User: The target is a PIN domain-containing protein from a Candidatus Lokiarchaeota archaeon. What is its binding site like?

Target: MDNNLEGLDNLVIIDSNFILLPIQFHIDYIEEIIYKIEGKTEFIIFKQILDELDAKENRFKSKKSSIFQTQYNTGLKYLNLKKKNLNIFMENQIKVHSETTDDFLIRKAIEIKEKSAQIRIYLATNDSELRKKAKNSGIYTIFLRQKKFISIEGPNIC

Starting binder: QEEEEEEEEEEAEERLRYYLNMMAREAALYFEALRRLNEGEDHGGGDRHHLSSKLFIYYLIYETLLEEFIEFLRSIRARQ

A model of the two together, with the target as the first chain:
């Protein structure tokens, strides 16, 4: 489905470590994000992110695989339930071989920002290096502070 | 041979305990949140929204665990 950017105020790109939050920390992160940012908001999850979680599942064997599978299944079920009432889109895009997943996410965020200057682009991730890259690229960041509350930081002014 | 069968039984018992313990934990969290919602003397739509959000999360986790637990029990029965 094409992004319907008309009338959109906020676009949130979800990193893999946010997908696991419902079970890891008992947090309804989609709801918290909507509460904290004003305006019409849509969410994007790239296939690249799901592929990365699938790859992590395959590296765990036996009992650890079961625990991670529960975390991942809960995260996907959470998103599927939220999609019933919210604009959450799965985009069938993956990184090119020569880039990292972090670089892919930043590139996609910049591409969207350049096409739609009126829209605030957020990257939801708990990875501190990725957050730093996003802020240096004019991208808002969303992360979990103290394993409990969703926090939002604006981009750096360079 | 017989050591491998004992390890499989221990793994099965550990997985059984995992599901039961996790389901019990989520159920306890659910009913405590429900109790707080019903006994809330307050006030503020924010508190009700937060508790409602917690109830949703606890239920979601419990239902996911239950589905996986049922599938696990079926896998054990199929080995008999």
């Amino acid at each position: 489905m094409d992004n319907n950017l008309e009338g959109l105020d906020n676009l949130v790109i979800i990193d893999s470590n946010f997908i696991l939050l419902p079970i890891q920390f008992h947090i309804d992160y989609i709801e918290e994000i909507i509460y904290k940012i004003e305006g019409k908001t849509e969410f994007i999850i790239f296939k690249q992110i799901l592929d990365e979680l699938d790859a992590k599942e395959n590296r765990f064997k036996s009992k650890k695989s079961s625990i991670f599978q529960t975390q991942y299944n809960t995260g996907l079920k959470y998103l599927n339930l939220k999609k019933k009432n919210l604009n959450i889109f799965m985009e069938n895009q993956i990184k090119v071989h020569s880039e990292t997943t972090d670089d892919f996410l930043i590139r996609k965020a910049i591409e969207i920002k350049e096409k739609s200057a009126q829209i605030r682009i957020y990257l939801a991730t708990n990875d501190s290096e990725l957050r730093k890259k996003a802020k240096n690229s004019g991208i808002y960041t969303i992360f979990l502070r103290q394993k409990k509350f969703i926090s939002i930081e604006g981009p750096n002014i360079c | 041979q017989e050591e491998e069968e004992e390890e499989e039984e221990e793994e099965a018992e550990e997985r059984l305990r995992y599901y039961l313990n996790m389901m019990a934990r989520e159920a306890a969290l659910y009913f405590e949140a429900l109790r707080r919602l019903n006994e809330g003397e307050d006030h503020g739509g924010g508190d009700r929204h937060h508790l409602s959000s917690k109830l949703f999360i606890y239920y979601l986790i419990y239902e996911t665990l239950l589905e996986e637990f049922i599938e696990f029990l079926r896998s054990i029965r199929a080995r008999q």

Reply: The site is mostly helical, including target P22, I23, T70, N73, T74, K77 and Y78, with a loop carrying H26, I27 and D28. The 80-residue binder meets it with two helices. All structures and binding effects here come from prediction, not laboratory measurement. Each step modifies the current lead, which changes only when a variant is predicted better.

User: In the binder's second helix, S53 hydrogen-bonds to target D28, and F56 packs against target Y78, L81 and K82. How would S53A with F56N change the interaction?

Reply: It would weaken it, by prediction. A53 only grazes D28, and N56 makes no lasting contact. Losing either the hydroxyl or the aromatic ring could be responsible.

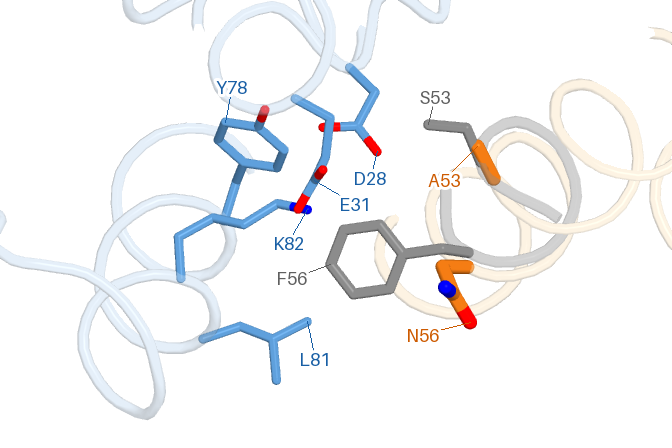
F56N and S53A near target D28, Y78, L81 and K82, with old side chains gray, new ones orange and target residues blue. Only one of the repeated predictions is pictured each time, with dashes for its possible hydrogen bonds; only those that persist from model to model count as bonds in the text.

User: Binder I57 nestles among target P22, H26, I27, D28 and Y78, while E67 forms a salt bridge with target K77. Does I57V with E67P improve on the current lead?

Reply: No, predicted binding declines. Valine misses I27 and Y78, proline leaves K77, and binder S53 loses its hydrogen bond. Valine is probably too short, and proline may also strain the helix.

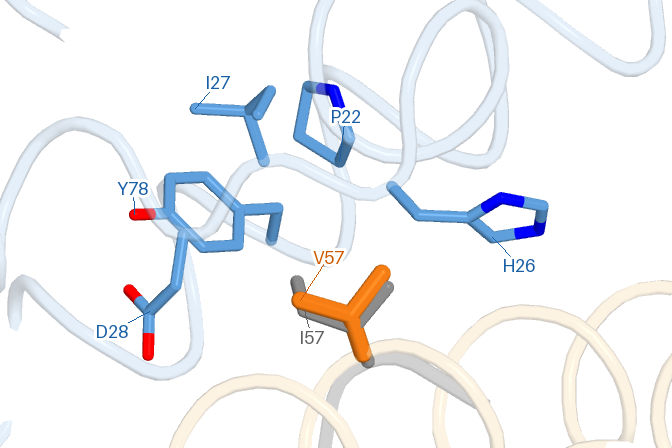
I57V beside target P22, H26, I27, D28 and Y78.

User: Binder S53 bonds to target D28, and E68 hydrogen-bonds to target T70 and N73. Is S53K with E68H predicted to be the better binder?

Reply: No, predicted worse. Histidine keeps those bonds and adds target Q69, while lysine abandons D28 for a salt bridge with target E32. That exchange seems the likelier cost.

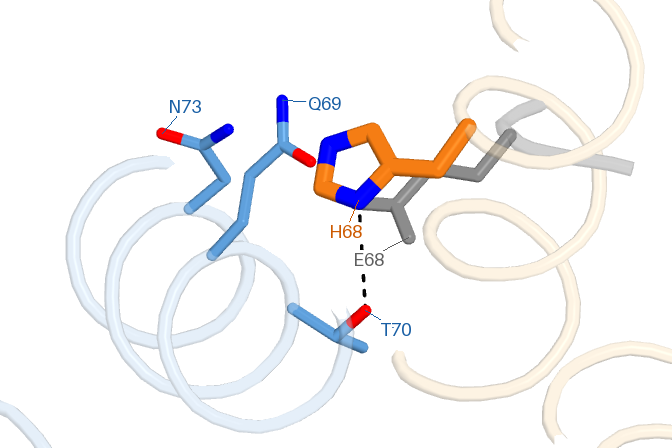
E68H beside target Q69, T70 and N73.

User: Binder H49 rests on target Y35, and I61 on target I23 and H26. What would H49R with I61W do?

Reply: It would greatly weaken predicted binding. Arginine keeps Y35 and pairs with target E32, but tryptophan trades H26 for target T70. Its bulk may fit poorly where isoleucine sat.

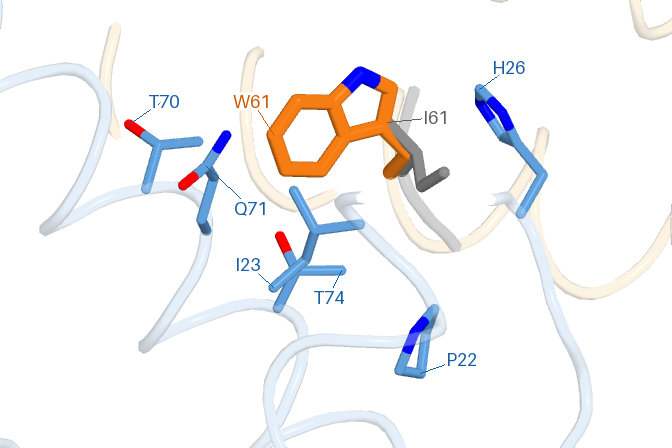
I61W near target I23, H26 and T70.

User: E11, in the binder's first helix, brushes target S62 and K63, and T64 lies against target N73 and T74. Does E11N with T64V improve binding?

Reply: Yes, predicted binding improves, and this becomes the current lead. N11 has no steady contact, while V64 adds target K77. Binder Y18 gains packing on target S66 and a hydrogen bond to T70. Swapping threonine's hydroxyl for a methyl may suit lysine's hydrocarbon stem, though either replacement could contribute.

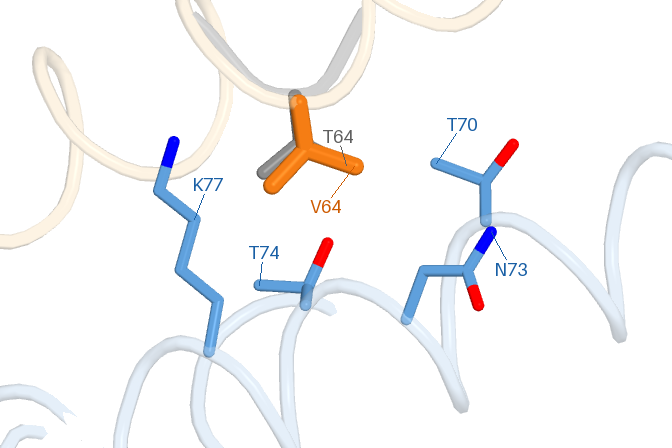
T64V beside target N73, T74 and K77.

User: Binder Y18 now touches target S66, I67 and T70, and L60 packs against target T74, K77 and Y78. Is Y18F with L60M predicted better?

Reply: No, predicted comparable. Phenylalanine retains only I67, while methionine extends to target L81. The changes may offset each other, or both may matter little.

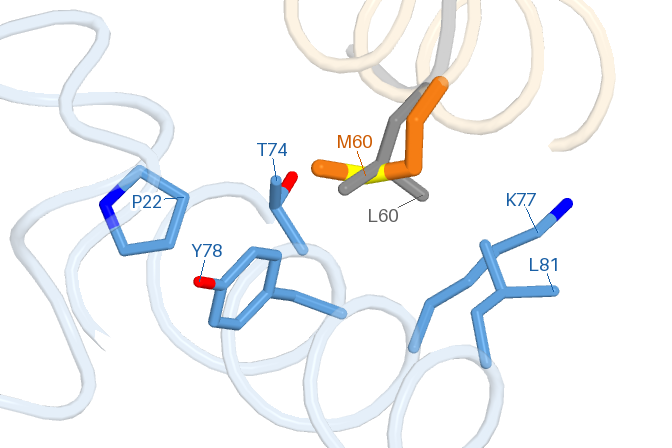
L60M among target T74, K77, Y78 and L81.

User: Binder E14 grazes target K63, and E68 bonds to target T70 and N73. How would E14Q with E68F affect the interaction?

Reply: It likely wouldn't change it, according to the model. Glutamine settles against K63, and phenylalanine lies on target Q69 and N73 without hydrogen bonds. New packing may compensate for the missing bonds.

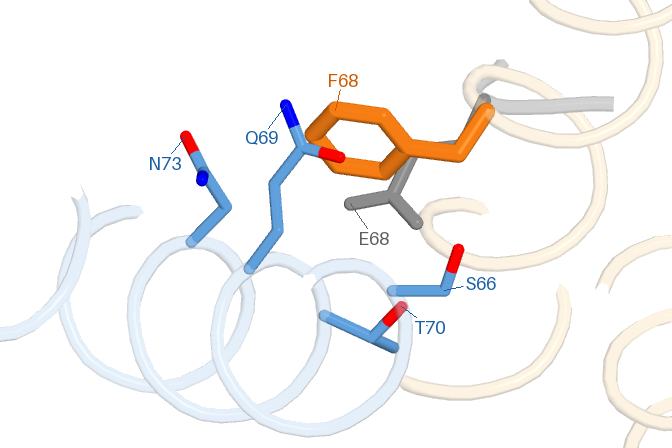
E68F beside target Q69, T70 and N73.

User: Binder L65 leans on target T70, and E67 pairs with target K77. Does L65R with E67F improve on the current lead?

Reply: No, predicted binding falls sharply. Arginine merely brushes target I23, phenylalanine finds no stable partner, and binder Y18 slips off target S66 and I67. Both lost nonpolar packing and the lost negative charge could contribute.

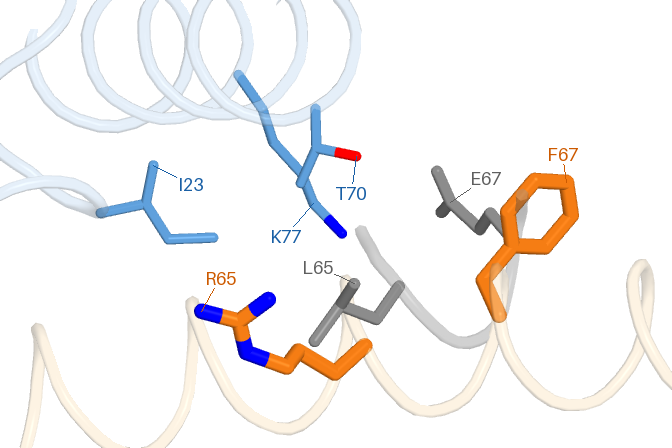
L65R and E67F near target I23, T70 and K77.

User: Binder F56 covers target Y78, L81 and K82, and E67 bridges to target K77. Is F56E with E67Q predicted better?

Reply: No, predicted far worse. E56 forms a salt bridge with K82 but sits near the like-charged target D28, and Q67 lets go of K77. The new bridge probably cannot repay the repulsion and lost contacts.

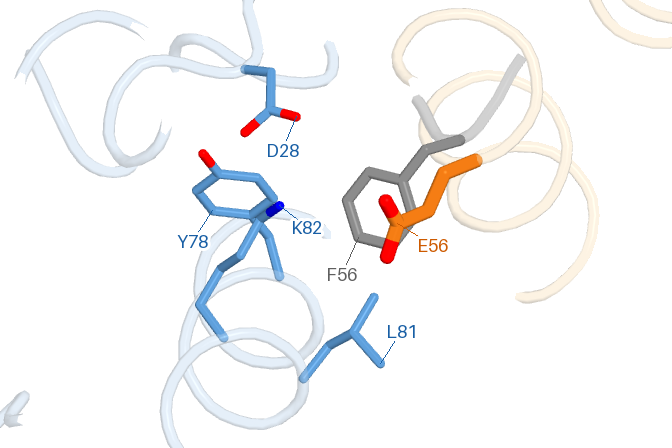
F56E near target D28, Y78, L81 and K82.

User: In the first helix, binder E9 has no regular target contact and M22 skims target I23. What would E9R with M22E do?

Reply: Predicted binding would stay about the same. Neither new residue engages the target, which probably explains why these charge changes are tolerated.

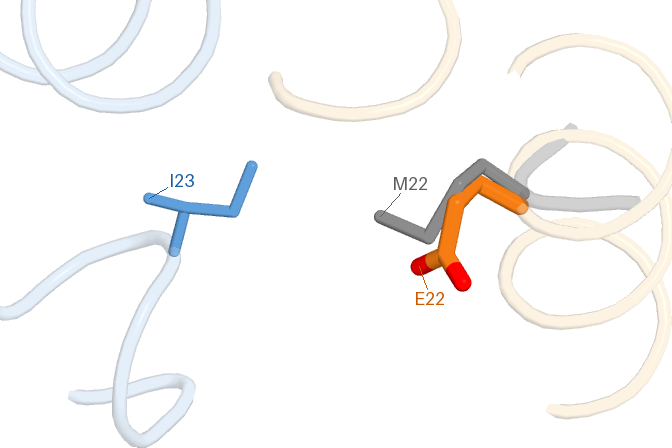
M22E near target I23.

User: Binder E67 pairs with target K77, and E68 bonds to target T70 and N73. Does E67D with E68H improve binding?

Reply: No, predicted binding is on a par. Histidine again preserves the hydrogen bonds, while the shorter aspartate hardly reaches K77. A nearby negative charge may suffice without a close salt bridge.

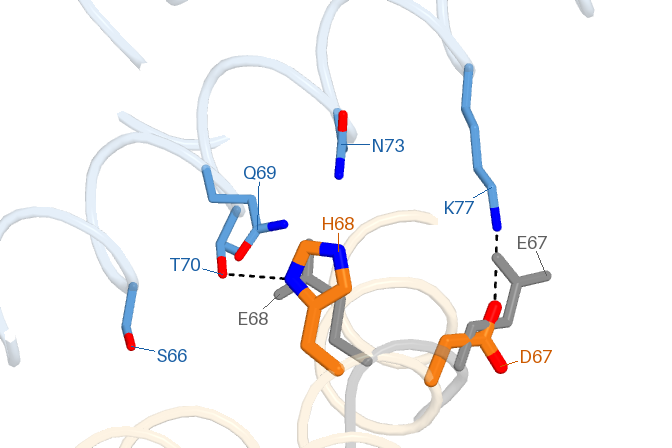
E68H and E67D beside target Q69, T70, N73 and K77.

User: Binder I57 sits between the target's H26 loop and Y78, and E67 meets target K77. Is I57W with E67W predicted better?

Reply: No, predicted far worse. The model cannot place this binder reliably, so its contacts are unknown. Tryptophan may overfill the space at 57, and the charge at 67 is also gone.

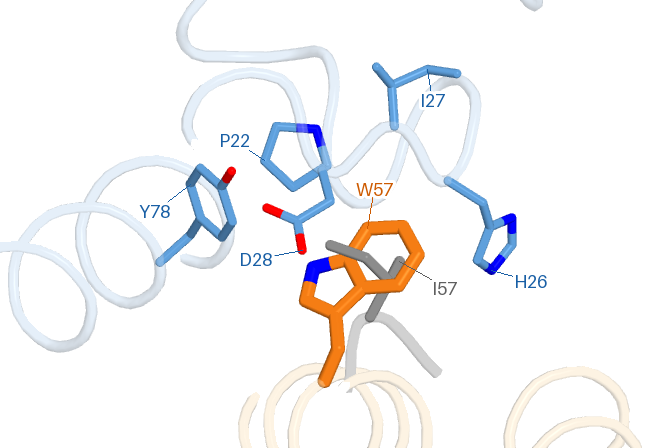
I57W with target P22, H26, I27, D28 and Y78.

User: Binder S53 hydrogen-bonds to target D28, and E68 to target T70 and N73. How would S53N with E68Y change things?

Reply: It would weaken predicted binding greatly. Asparagine touches D28 without bonding, tyrosine keeps N73 but loses T70, and binder Y18 loses target S66 and T70. Since phenylalanine was tolerated at 68, suspicion leans toward position 53, though tyrosine isn't cleared.

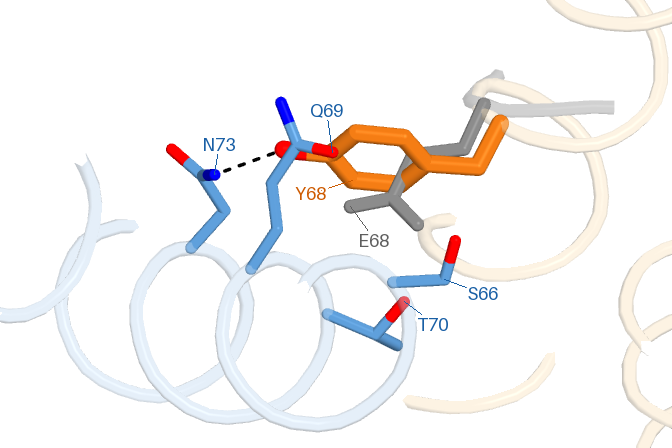
E68Y near target Q69, T70 and N73.

User: Binder L60 packs on target T74, K77 and Y78, and E63 forms a salt bridge with K77. Does L60M with E63Q improve on the current lead?

Reply: No, predicted binding is level. Methionine again adds target L81, while glutamine scarcely meets K77. Binder E67 may supply enough negative charge there.

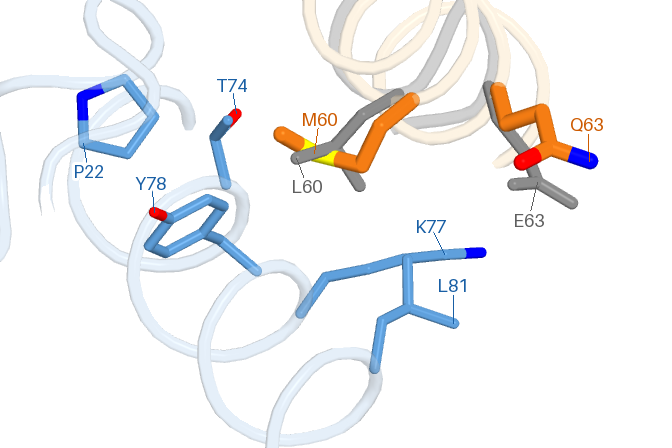
L60M and E63Q near target T74, K77, Y78 and L81.

User: Binder R15 hydrogen-bonds to target S66, and I57 reaches from the target's H26 loop to Y78. Is R15M with I57V predicted better?

Reply: No, predicted worse. Methionine packs on target K63 and S66 without the bond. Valine again misses target I27 and Y78, and binder S53 again loses its bond to D28. The repetition suggests that isoleucine's extra carbon matters.

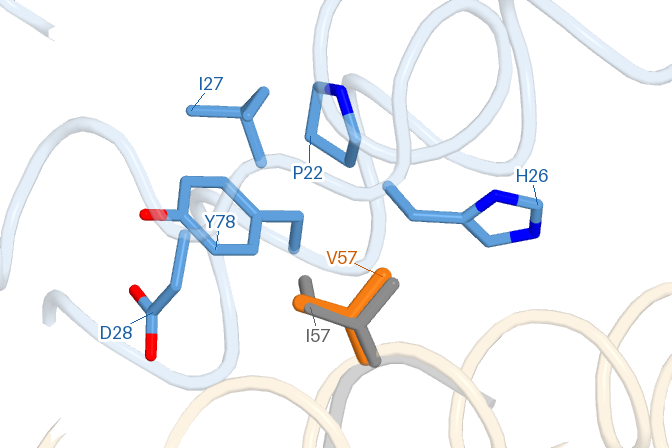
I57V among target P22, H26, I27, D28 and Y78.

User: Binder M22 and L29 lightly brush target I23 and H26, respectively. What would M22L with L29Y do?

Reply: It likely wouldn't change predicted binding. Leucine makes no persistent contact, and tyrosine packs on H26. That peripheral addition apparently contributes little.

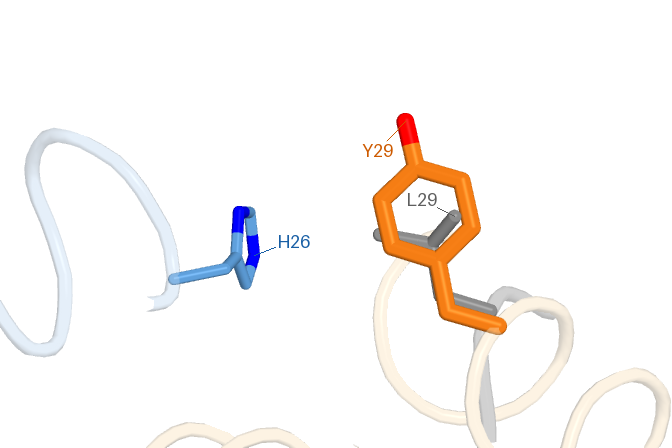
L29Y beside target H26.

User: Binder E26 packs against and hydrogen-bonds to target H26, while binder S75 has no steady contact. Does E26Y with S75E improve binding?

Reply: Yes, predicted binding improves, making this the current lead. Tyrosine keeps both interactions with H26, E75 stays unengaged, and binder S53 loses its packing on target D28. The contacts don't explain the gain. An aromatic ring may suit histidine better, or glutamate may favor the second helix.

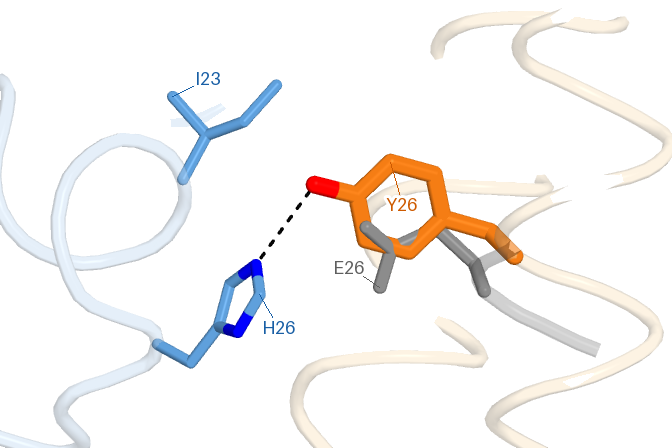
E26Y near target I23 and H26.

User: Binder F56 rests on target Y78, L81 and K82, and E63 pairs with target K77. Is F56Y with E63N predicted better?

Reply: No, predicted worse. Tyrosine loses L81, and asparagine only grazes K77. Glutamine was tolerated at 63, so the added hydroxyl may be the cost, although asparagine is also less favorable in helices.

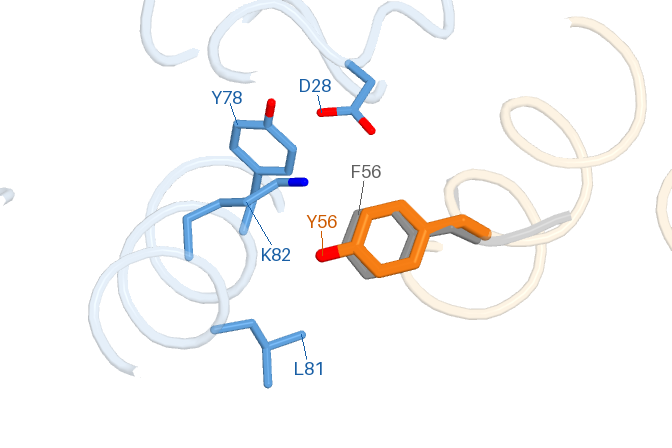
F56Y beside target Y78, L81 and K82.

User: Which design comes out best, and what does this target want from a binder?

Reply: The best predicted design carries E11N, T64V, E26Y and S75E, and its interface is modelled with confidence.

Final binder: QEEEEEEEEENAEERLRYYLNMMARYAALYFEALRRLNEGEDHGGGDRHHLSSKLFIYYLIYEVLLEEFIEFLREIRARQ

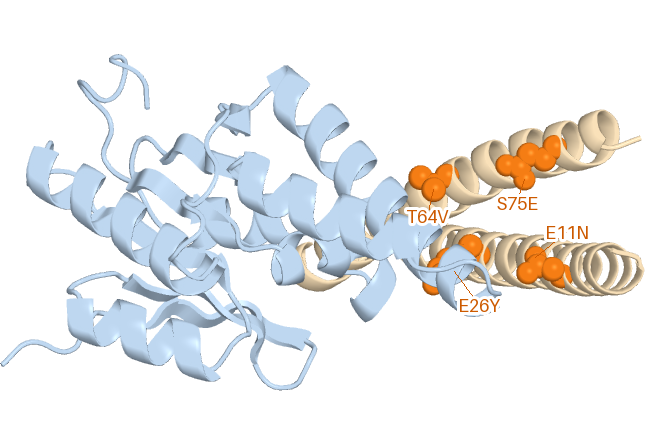
The whole final complex, with the target pale blue, the binder pale orange and side chains that differ from the start as orange spheres.

The predictions favor a nonpolar face on the binder's second helix: phenylalanine at 56 against target Y78 and L81, isoleucine at 57 beside the H26 loop, leucine or methionine at 60, isoleucine at 61 on target I23, valine at 64 by target T74, and leucine at 65 on target T70.

Around that face, they favor serine at binder 53 and negative charge near target K77, especially from binder 67. Position 68 tolerates glutamate, histidine or phenylalanine. In the first helix, binder Y26 meets target H26, and an aromatic ring at 18 covers target I67.

They disfavor polar or charged replacements at 56 and 65, shrinking 57, tryptophan at 57 or 61, and removing the charge at 67. Because the replacements come in pairs, each single-position preference remains an inference.